# Nanobody variants against RuvA

Target, Holliday junction branch migration complex subunit RuvA from Eubacteriaceae: MYEYLKGSIKDFYEDKVVLECGDIGYLITVSAMTLKSLSQDAGQTKIYIHQHIREDEMTLYGFGDKQERKLFRDLISISGIGPKVSIGILSSFTFDKFASYLSTGDEKAISTAPGIGKKTANRIILELKDKYKNIIPTHGDSNDVISTTTTEIRKEAAQALESLGYSYSEGLDMVDRIFIDGMTIEDIIKKALSSSAFATS

Starting nanobody, numbered sequentially along its chain: EVQLVESGGGLVQPGRSLTLSCAASGFTVSTSIMGWYRQAPGKQRELVAAIADDWLRYADSVKGRFTISRDNAKNSIYLQMNSLRPEDTALYYCARLVLGRYVIYLVWGQGTQVTVSS

Predicted structure:
Amino acid sequence: MYEYLKGSIKDFYEDKVVLECGDIGYLITVSAMTLKSLSQDAGQTKIYIHQHIREDEMTLYGFGDKQERKLFRDLISISGIGPKVSIGILSSFTFDKFASYLSTGDEKAISTAPGIGKKTANRIILELKDKYKNIIPTHGDSNDVISTTTTEIRKEAAQALESLGYSYSEGLDMVDRIFIDGMTIEDIIKKALSSSAFATS
Amino acid sequence: EVQLVESGGGLVQPGRSLTLSCAASGFTVSTSIMGWYRQAPGKQRELVAAIADDWLRYADSVKGRFTISRDNAKNSIYLQMNSLRPEDTALYYCARLVLGRYVIYLVWGQGTQVTVSS
Repeated sequence: MYEYLKGSIKDFYEDKVVLECGDIGYLITVSAMTLKSLSQDAGQTKIYIHQHIREDEMTLYGFGDKQERKLFRDLISISGIGPKVSIGILSSFTFDKFASYLSTGDEKAISTAPGIGKKTANRIILELKDKYKNIIPTHGDSNDVISTTTTEIRKEAAQALESLGYSYSEGLDMVDRIFIDGMTIEDIIKKALSSSAFATS
Repeated sequence: EVQLVESGGGLVQPGRSLTLSCAASGFTVSTSIMGWYRQAPGKQRELVAAIADDWLRYADSVKGRFTISRDNAKNSIYLQMNSLRPEDTALYYCARLVLGRYVIYLVWGQGTQVTVSS
């Protein structure tokens, strides 16, 4: 039973990392938020583990801290909610945002996560609201109830365009020209680059 | 297993040329956003050139001297570096920009050293 694994990251996939610990490569499924955090660190990395073992499956789920892992475990304990949906939730919201949505009963916000309809979102709130009602937001954006997911996606897309040689303000302008609510970062980048190619010809 | 393997670095005199290669495995280069980055001693890693389907971009410092290209059959990208200068001395990295649903990150190769010195 692994509590955590500590090692060097050797590979990234869309939803997985390979963590090398003492000549063993562990394939660990992670949320998009954890993946981003891990990609910024070149040194030794500690990943908290939930082992998901079935007769024909052995999957390691990985988390940046114990709080994220606890939320994952709470989610999979809900009837009709499995690991895939739970990783989707952890990939859609920061812990603080999700805890806020639980405490305020915001099923509309929760249902924006993949594979979650209004009925499932309300069941999650019903089961978890009391467990998370006293969670104090971590340092960072703690002021507003406003749809920061959309703002975060815009900022993430602009930062990605920085890695492609645009200034942050230039990238943000490119994103804002084509942005529509509900777009994924992938959609945004594809459309922004396509529009930029024509504009520069 | 996703791998990016750079090759073609070395020691060259100013004004000469080098071609860097990046062989990719575990994903398809033709549908990816790929780039060459470099890091000089004591400096931040910076973009040199990037390529996607209908899009190319070069750093201002290398425009007209460097050419990025792609060979889809070999699943590889290249950097043709002409008129090399001492300022081009750096560790050169091949990279893939991975577009997750809500997170974007770069996957790096190990790098190949280019040293331009008389």

The structures and binding effects reported here, however plausible, were computed rather than measured.

## 1. p.Tyr105Met

Binder Tyr105, in CDR3, became methionine. Its contacts were unknown because the starting design had no reliable pose. Under p.Tyr105Met, predicted affinity did not move appreciably. The variant could not be placed reliably either, and the start remained the baseline.

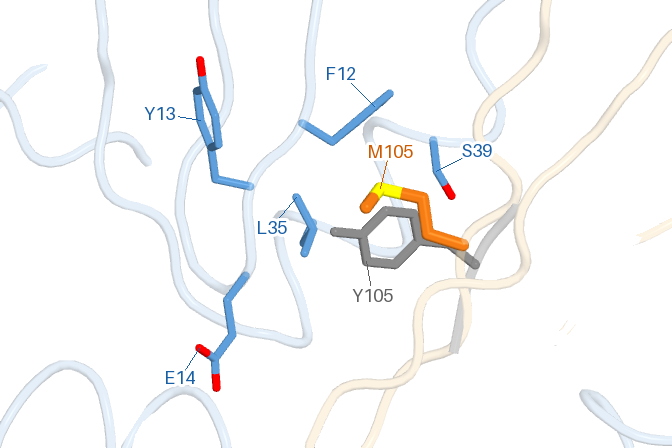
The p.Tyr105Met site, with the old side chain gray, the new one orange, and target residues including Tyr13, Leu35 and Ser39 blue. These views use one predicted model apiece and draw its polar contacts as dashes; the description keeps to bonds found in a majority of the models.

## 2. p.Arg57Val

Binder Arg57, in CDR2 and also without known partners, became valine. This variant was expected to bind more weakly than the baseline and was dropped. Losing a long, charged hydrogen-bond donor may have mattered, but neither model was dependable enough to show how.

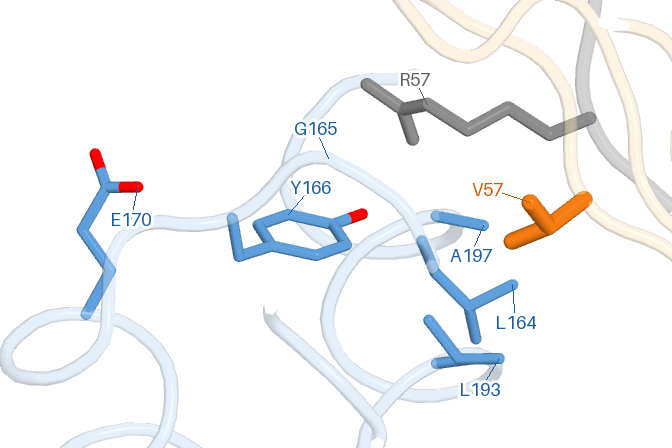
The p.Arg57Val site with target Leu164, Gly165 and Tyr166.

## 3. p.Tyr102Arg

Arginine replaced binder Tyr102, another CDR3 residue with undefined contacts. The computed change in binding was essentially none. Trading an aromatic ring for a positive charge left the pose uncertain, and the baseline stood.

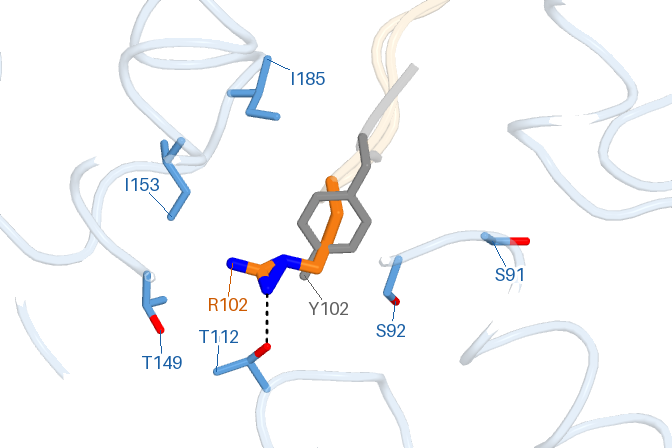
The p.Tyr102Arg site with target Ser92, Ile153 and Ile185.

## 4. p.Ile104Met

Binder Ile104, in CDR3, had no assignable contacts and became methionine. Under p.Ile104Met, predicted affinity moved sharply upward, and the variant became the baseline.

A credible pose now appeared. Met104 lay against target Glu156, Gln159 and Ala160, and its backbone hydrogen-bonded to Glu156. Isoleucine's bulk close to the backbone may have hindered the loop's approach to this helix.

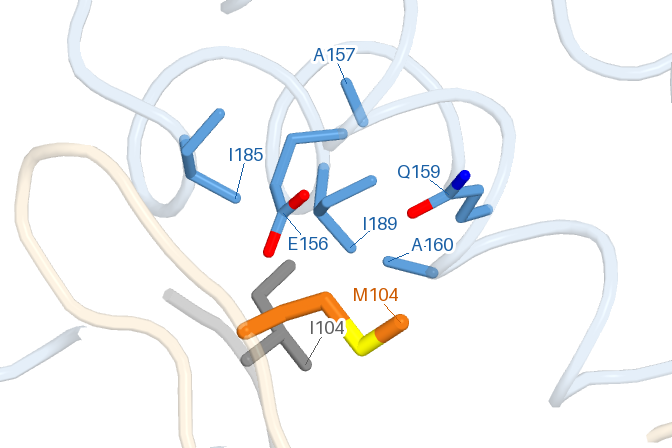
The p.Ile104Met site with target Glu156, Gln159 and Ala160.

## 5. p.Trp55Leu and p.Tyr105Leu

Two binder aromatics became leucine. Trp55, in CDR2, had rested against target Leu164, Tyr166 and Leu193 and hydrogen-bonded to Tyr166. Tyr105 had contacted target Leu35, Lys36 and Ser39.

The variant was predicted to bind far more weakly than the baseline and was discarded. It no longer had a dependable pose. Leucine offers less surface and no side-chain hydrogen bond, a plausible cost at either site, though the two effects were not separated.

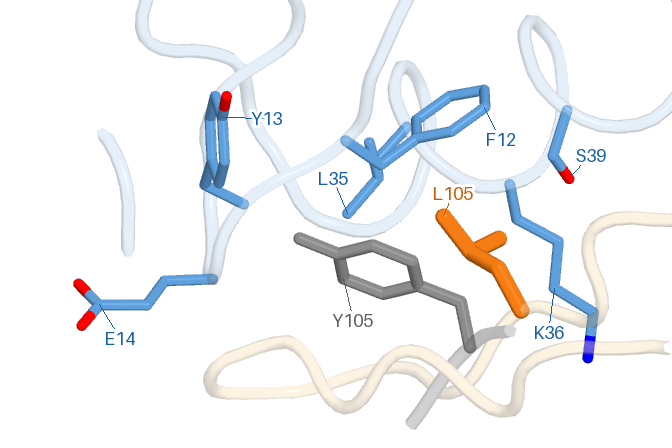
The p.Tyr105Leu site with target Leu35, Lys36 and Ser39.

## 6. p.Arg57Met and p.Arg101Leu

Two binder arginines became hydrophobic residues. Arg57 had lain along target Gly165 and Tyr166, hydrogen-bonding to the Gly165 backbone. Arg101, in CDR3, had touched target Thr184 and shared a backbone hydrogen bond with Ile185.

The modelled change in binding was a decrease, so both arginines stayed. Met57 kept only target Tyr166, while Leu101 met target Ser92, Pro114 and Thr184 without the Ile185 bond. Either missing hydrogen bond could have contributed.

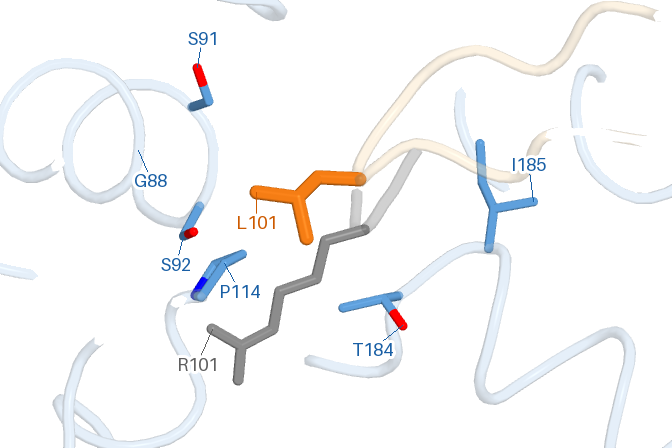
The p.Arg101Leu site with target Ser92, Pro114, Thr184 and Ile185.

## 7. p.Ile33Val

Binder Ile33, which sat in CDR1 against target Leu164, was shortened to valine. Under p.Ile33Val, computed affinity held about level, and the baseline was kept. Val33 still reached Leu164, suggesting that the extra carbon added little.

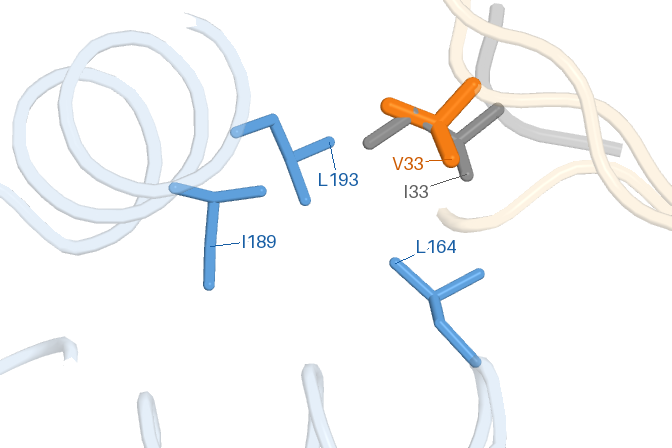
The p.Ile33Val site with target Leu164, Ile189 and Leu193.

## 8. p.Trp55Glu and p.Arg101Asn

Glutamate replaced binder Trp55, which had covered target Leu164, Tyr166 and Leu193. Asparagine replaced binder Arg101, which had contacted target Thr184 and Ile185.

The variant was expected to show much weaker binding than the baseline and was rejected. No trustworthy pose remained. A carboxylate would probably suit that largely hydrophobic patch poorly, although the mutation at 101 may have shared responsibility.

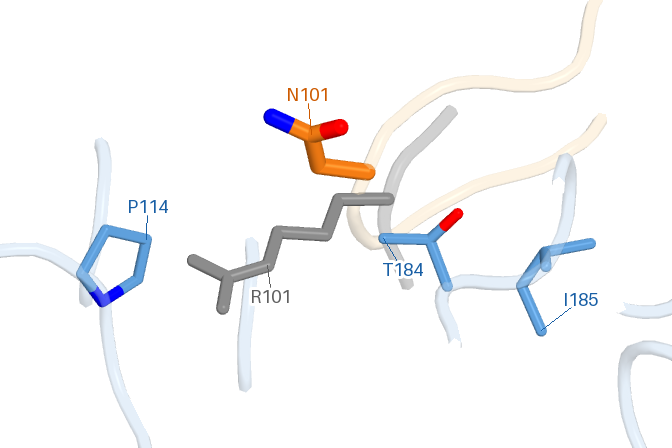
The p.Arg101Asn site, with the variant laid onto the earlier design's pose, beside target Pro114, Thr184 and Ile185.

## 9. p.Leu97Val

Binder Leu97, a CDR3 residue leaning on target Leu164, became valine. The predicted change in binding was negligible, and leucine was retained.

Val97 only grazed Leu164. Binder Ile33 lost that same partner, and binder Met104 lost its bond to target Glu156. Meanwhile, binder Leu99 and Tyr102 reached target Lys190 and Ala32, respectively, and binder Gly100 gained a backbone hydrogen bond with target Glu186. The gains may have offset the losses.

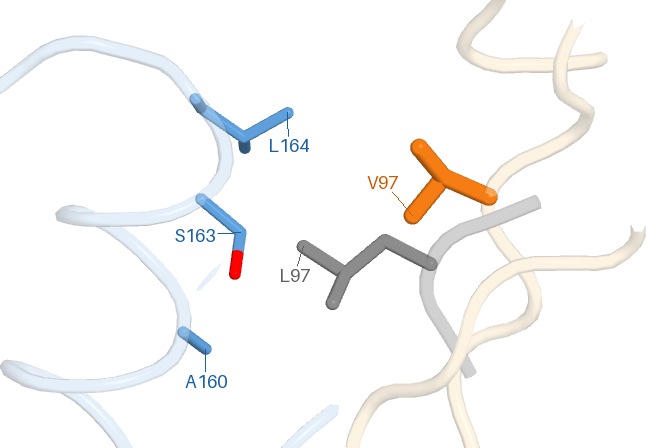
The p.Leu97Val site with target Ala160, Ser163 and Leu164.

## 10. p.Trp55Leu

Binder Trp55, the partner of target Leu164, Tyr166 and Leu193, became leucine on its own. Under p.Trp55Leu, predicted affinity moved downward, so tryptophan stayed.

Leu55 reached only Leu193. Binder Arg57 and Met104 also lost their packing against target Gly165 and Glu156, respectively. The broad indole, with its hydrogen bond to Tyr166, apparently steadied the wider interface. The decline was milder than in variant 5, suggesting that p.Tyr105Leu had added to the damage there.

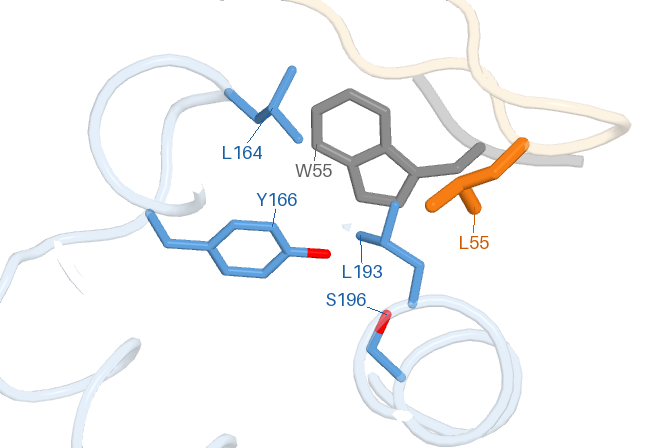
The p.Trp55Leu site with target Leu164, Tyr166 and Leu193.

## 11. p.Met104Ser and p.Leu106Asn

Two binder CDR3 residues became polar. Met104 had contacted target Glu156, Gln159 and Ala160, whereas Leu106 had merely brushed target Ser39 and Ser163.

The variant was predicted to bind on par with the baseline and was not adopted. Ser104 gave up the packing but kept the backbone bond to Glu156, and Asn106 stayed peripheral. The backbone's approach therefore seemed more important than methionine's hydrophobic surface.

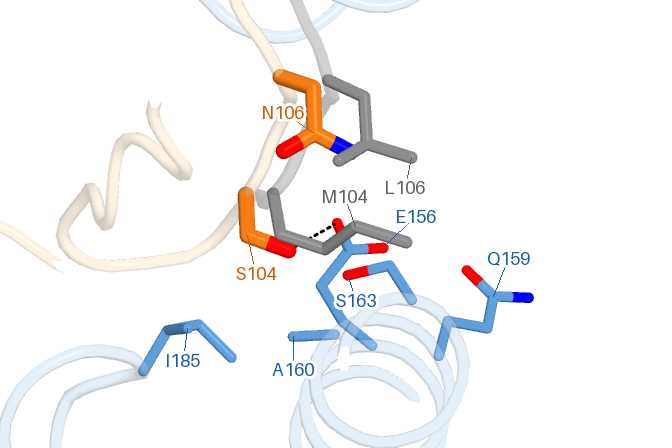
The p.Met104Ser and p.Leu106Asn sites with target Glu156, Ala160 and Ser163.

## 12. p.Arg57Thr and p.Tyr105Glu

Binder Arg57, which had engaged target Gly165 and Tyr166, became threonine. Binder Tyr105, beside target Leu35, Lys36 and Ser39, became glutamate. The computed change in binding was a decrease, and the baseline stood.

The pose shifted, leaving Thr57 scarcely in reach of target Leu164 and Glu105 without a consistent partner. Binder Val103 also left target Ala32 and Glu156. Both mutated sites lost contacts, so either could have caused the decline.

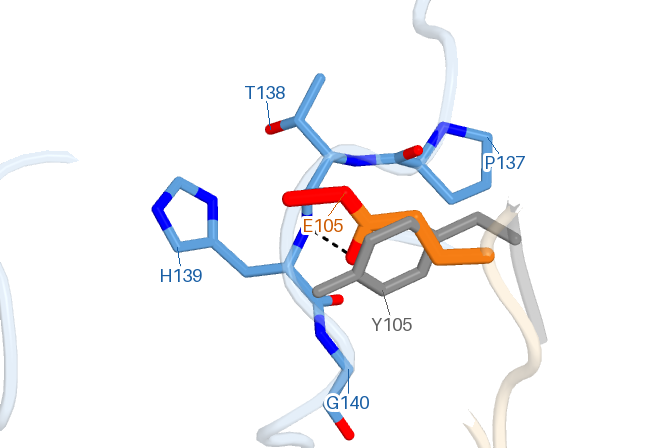
The p.Tyr105Glu site, with the old binder laid onto the new pose, beside target Pro137, Thr138 and His139.

## 13. p.Arg57Asn and p.Leu99Val

Asparagine replaced binder Arg57, the donor to the target Gly165 backbone. Valine replaced binder Leu99, which had rested in CDR3 against target Glu186 and Ile189. Under this pair, modelled affinity fell, and neither mutation was kept.

In an altered pose, Asn57 bonded to the target Leu164 backbone, while Val99 kept both partners and added target Ile185. Binder Tyr102 and Val103 lost target Ile153 and Glu156, respectively. The shorter donor may have pulled the binder out of register, but its effect was not isolated.

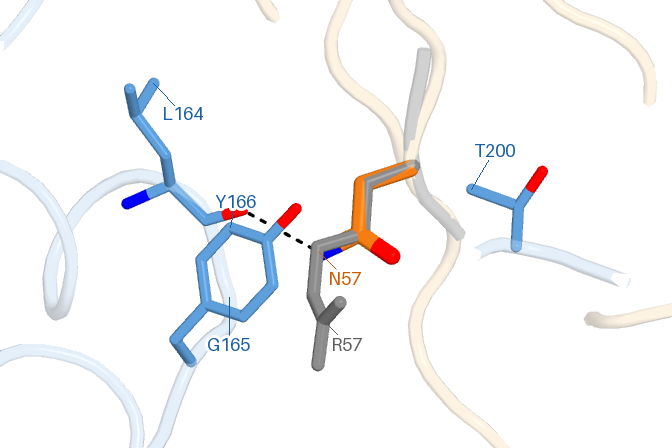
The p.Arg57Asn site, with the old binder laid onto the new pose, beside target Leu164, Gly165 and Tyr166.

## 14. p.Met104Thr and p.Leu106His

Binder Met104, against target Glu156, Gln159 and Ala160, became threonine. Binder Leu106, only marginally touching target Ser39 and Ser163, became histidine. The variant was expected to bind more strongly than the baseline, and both mutations were carried forward.

Thr104 touched target Ala160, made backbone hydrogen bonds to Lys36 and Glu156, and added a side-chain bond to Glu156. His106 remained marginal. Binder Arg101 lost target Thr184 and Ile185, and binder Tyr102 lost target Ile153. Threonine's new bonds, including a hydroxyl paired with a carboxylate, plausibly outweighed those losses, though histidine may also have helped.

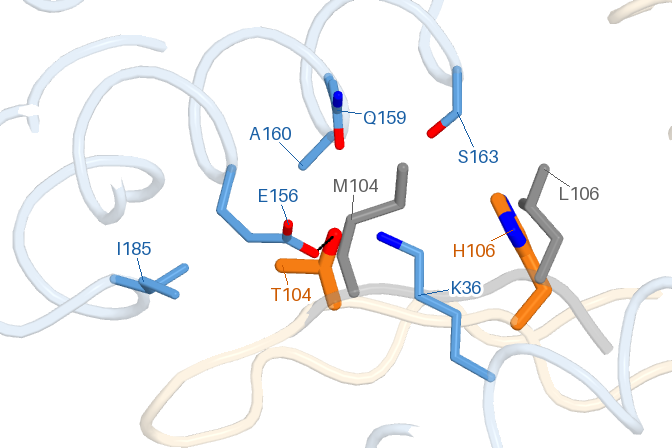
The p.Met104Thr and p.Leu106His sites with target Lys36, Glu156 and Ala160.

## 15. p.Val103Arg

Binder Val103, a CDR3 residue touching target Ala32, Met33 and Glu156, became arginine. The predicted change in binding was an increase, making this the baseline.

Arg103 formed salt bridges with target Asp96 and Glu156 and hydrogen-bonded to the His139 backbone. The pose moved: binder Val98 met target Gln67, and binder Arg101 exchanged target Pro114 for Gly64 and a salt bridge with Asp41. Binder Glu1 and Val2 left target Tyr13. A long cation between two acids probably helped, although the rearrangement could also have contributed.

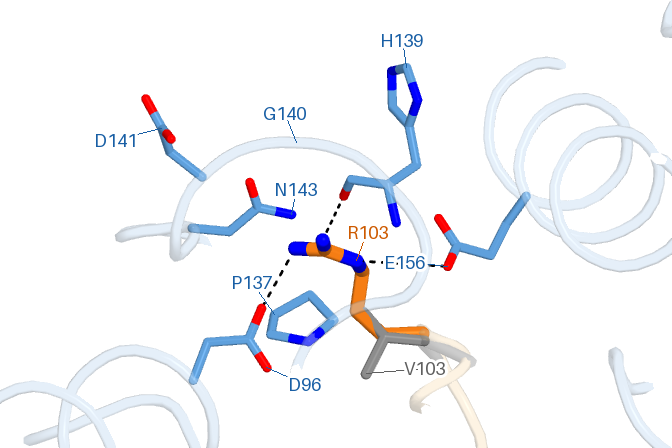
The p.Val103Arg site, with the old binder laid onto the new pose, beside target Asp96, His139 and Glu156.

## 16. p.Asp54Ser

Binder Asp54, in CDR2, had only skimmed target Ala197 and became serine. The variant was predicted to bind about as well as the baseline and was not retained. Ser54 was equally peripheral, so the charge probably mattered little.

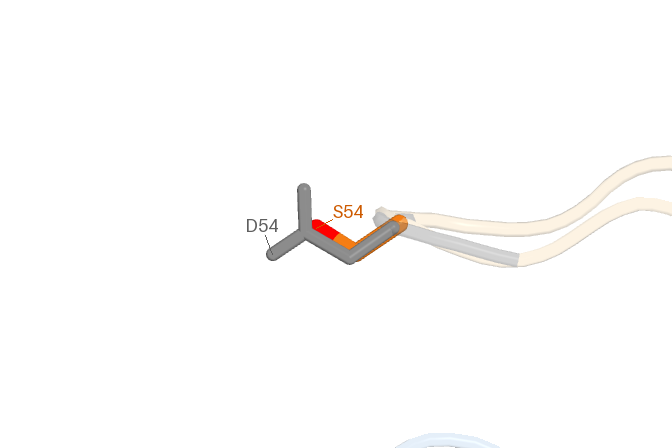
The p.Asp54Ser site, with no target residue near enough to draw.

## What the predictions favored

The best design overall was variant 15, carrying p.Val103Arg, p.Ile104Thr and p.Leu106His relative to the start. Its predicted binding was far better than the start's, and its interface was modelled with moderate confidence.

Final nanobody: EVQLVESGGGLVQPGRSLTLSCAASGFTVSTSIMGWYRQAPGKQRELVAAIADDWLRYADSVKGRFTISRDNAKNSIYLQMNSLRPEDTALYYCARLVLGRYRTYHVWGQGTQVTVSS

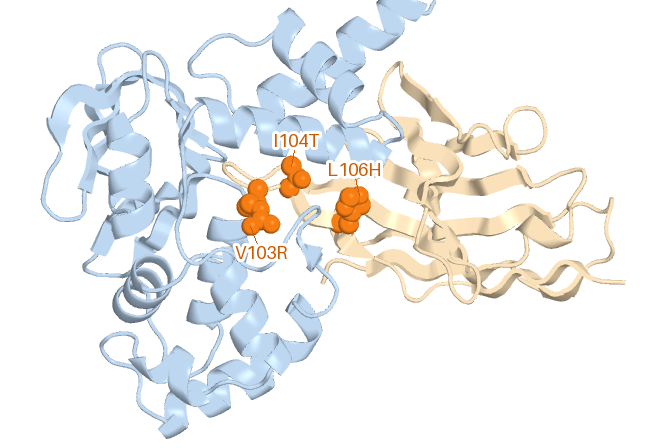
The final complex, with the target pale blue, the binder pale orange and side chains differing from the start as orange spheres.

Around target Leu164, Gly165 and Tyr166, the predictions favored a large aromatic donor at binder position 55 and a long donor at 57, supplied by tryptophan and arginine. Binder Ile33, Leu47 and Leu97 added hydrophobic contact with Leu164, and valine was tolerated at 33 or 97.

In CDR3, they favored a positive side chain at 103, between target Asp96 and Glu156, and a small hydroxyl residue at 104, bonded to target Glu156 and Thr138. In the final pose, binder Tyr105 lay against target Phe95, Asp96 and Ile135 through Pro137, while binder His106 hydrogen-bonded to target Ile136 and Thr138. These partners depended on the pose and were therefore less certain.

The predictions argued against isoleucine at 104, shrinking Trp55 or replacing Arg57. Every variant altered at 55 or 57 fared worse, although most also carried a second mutation.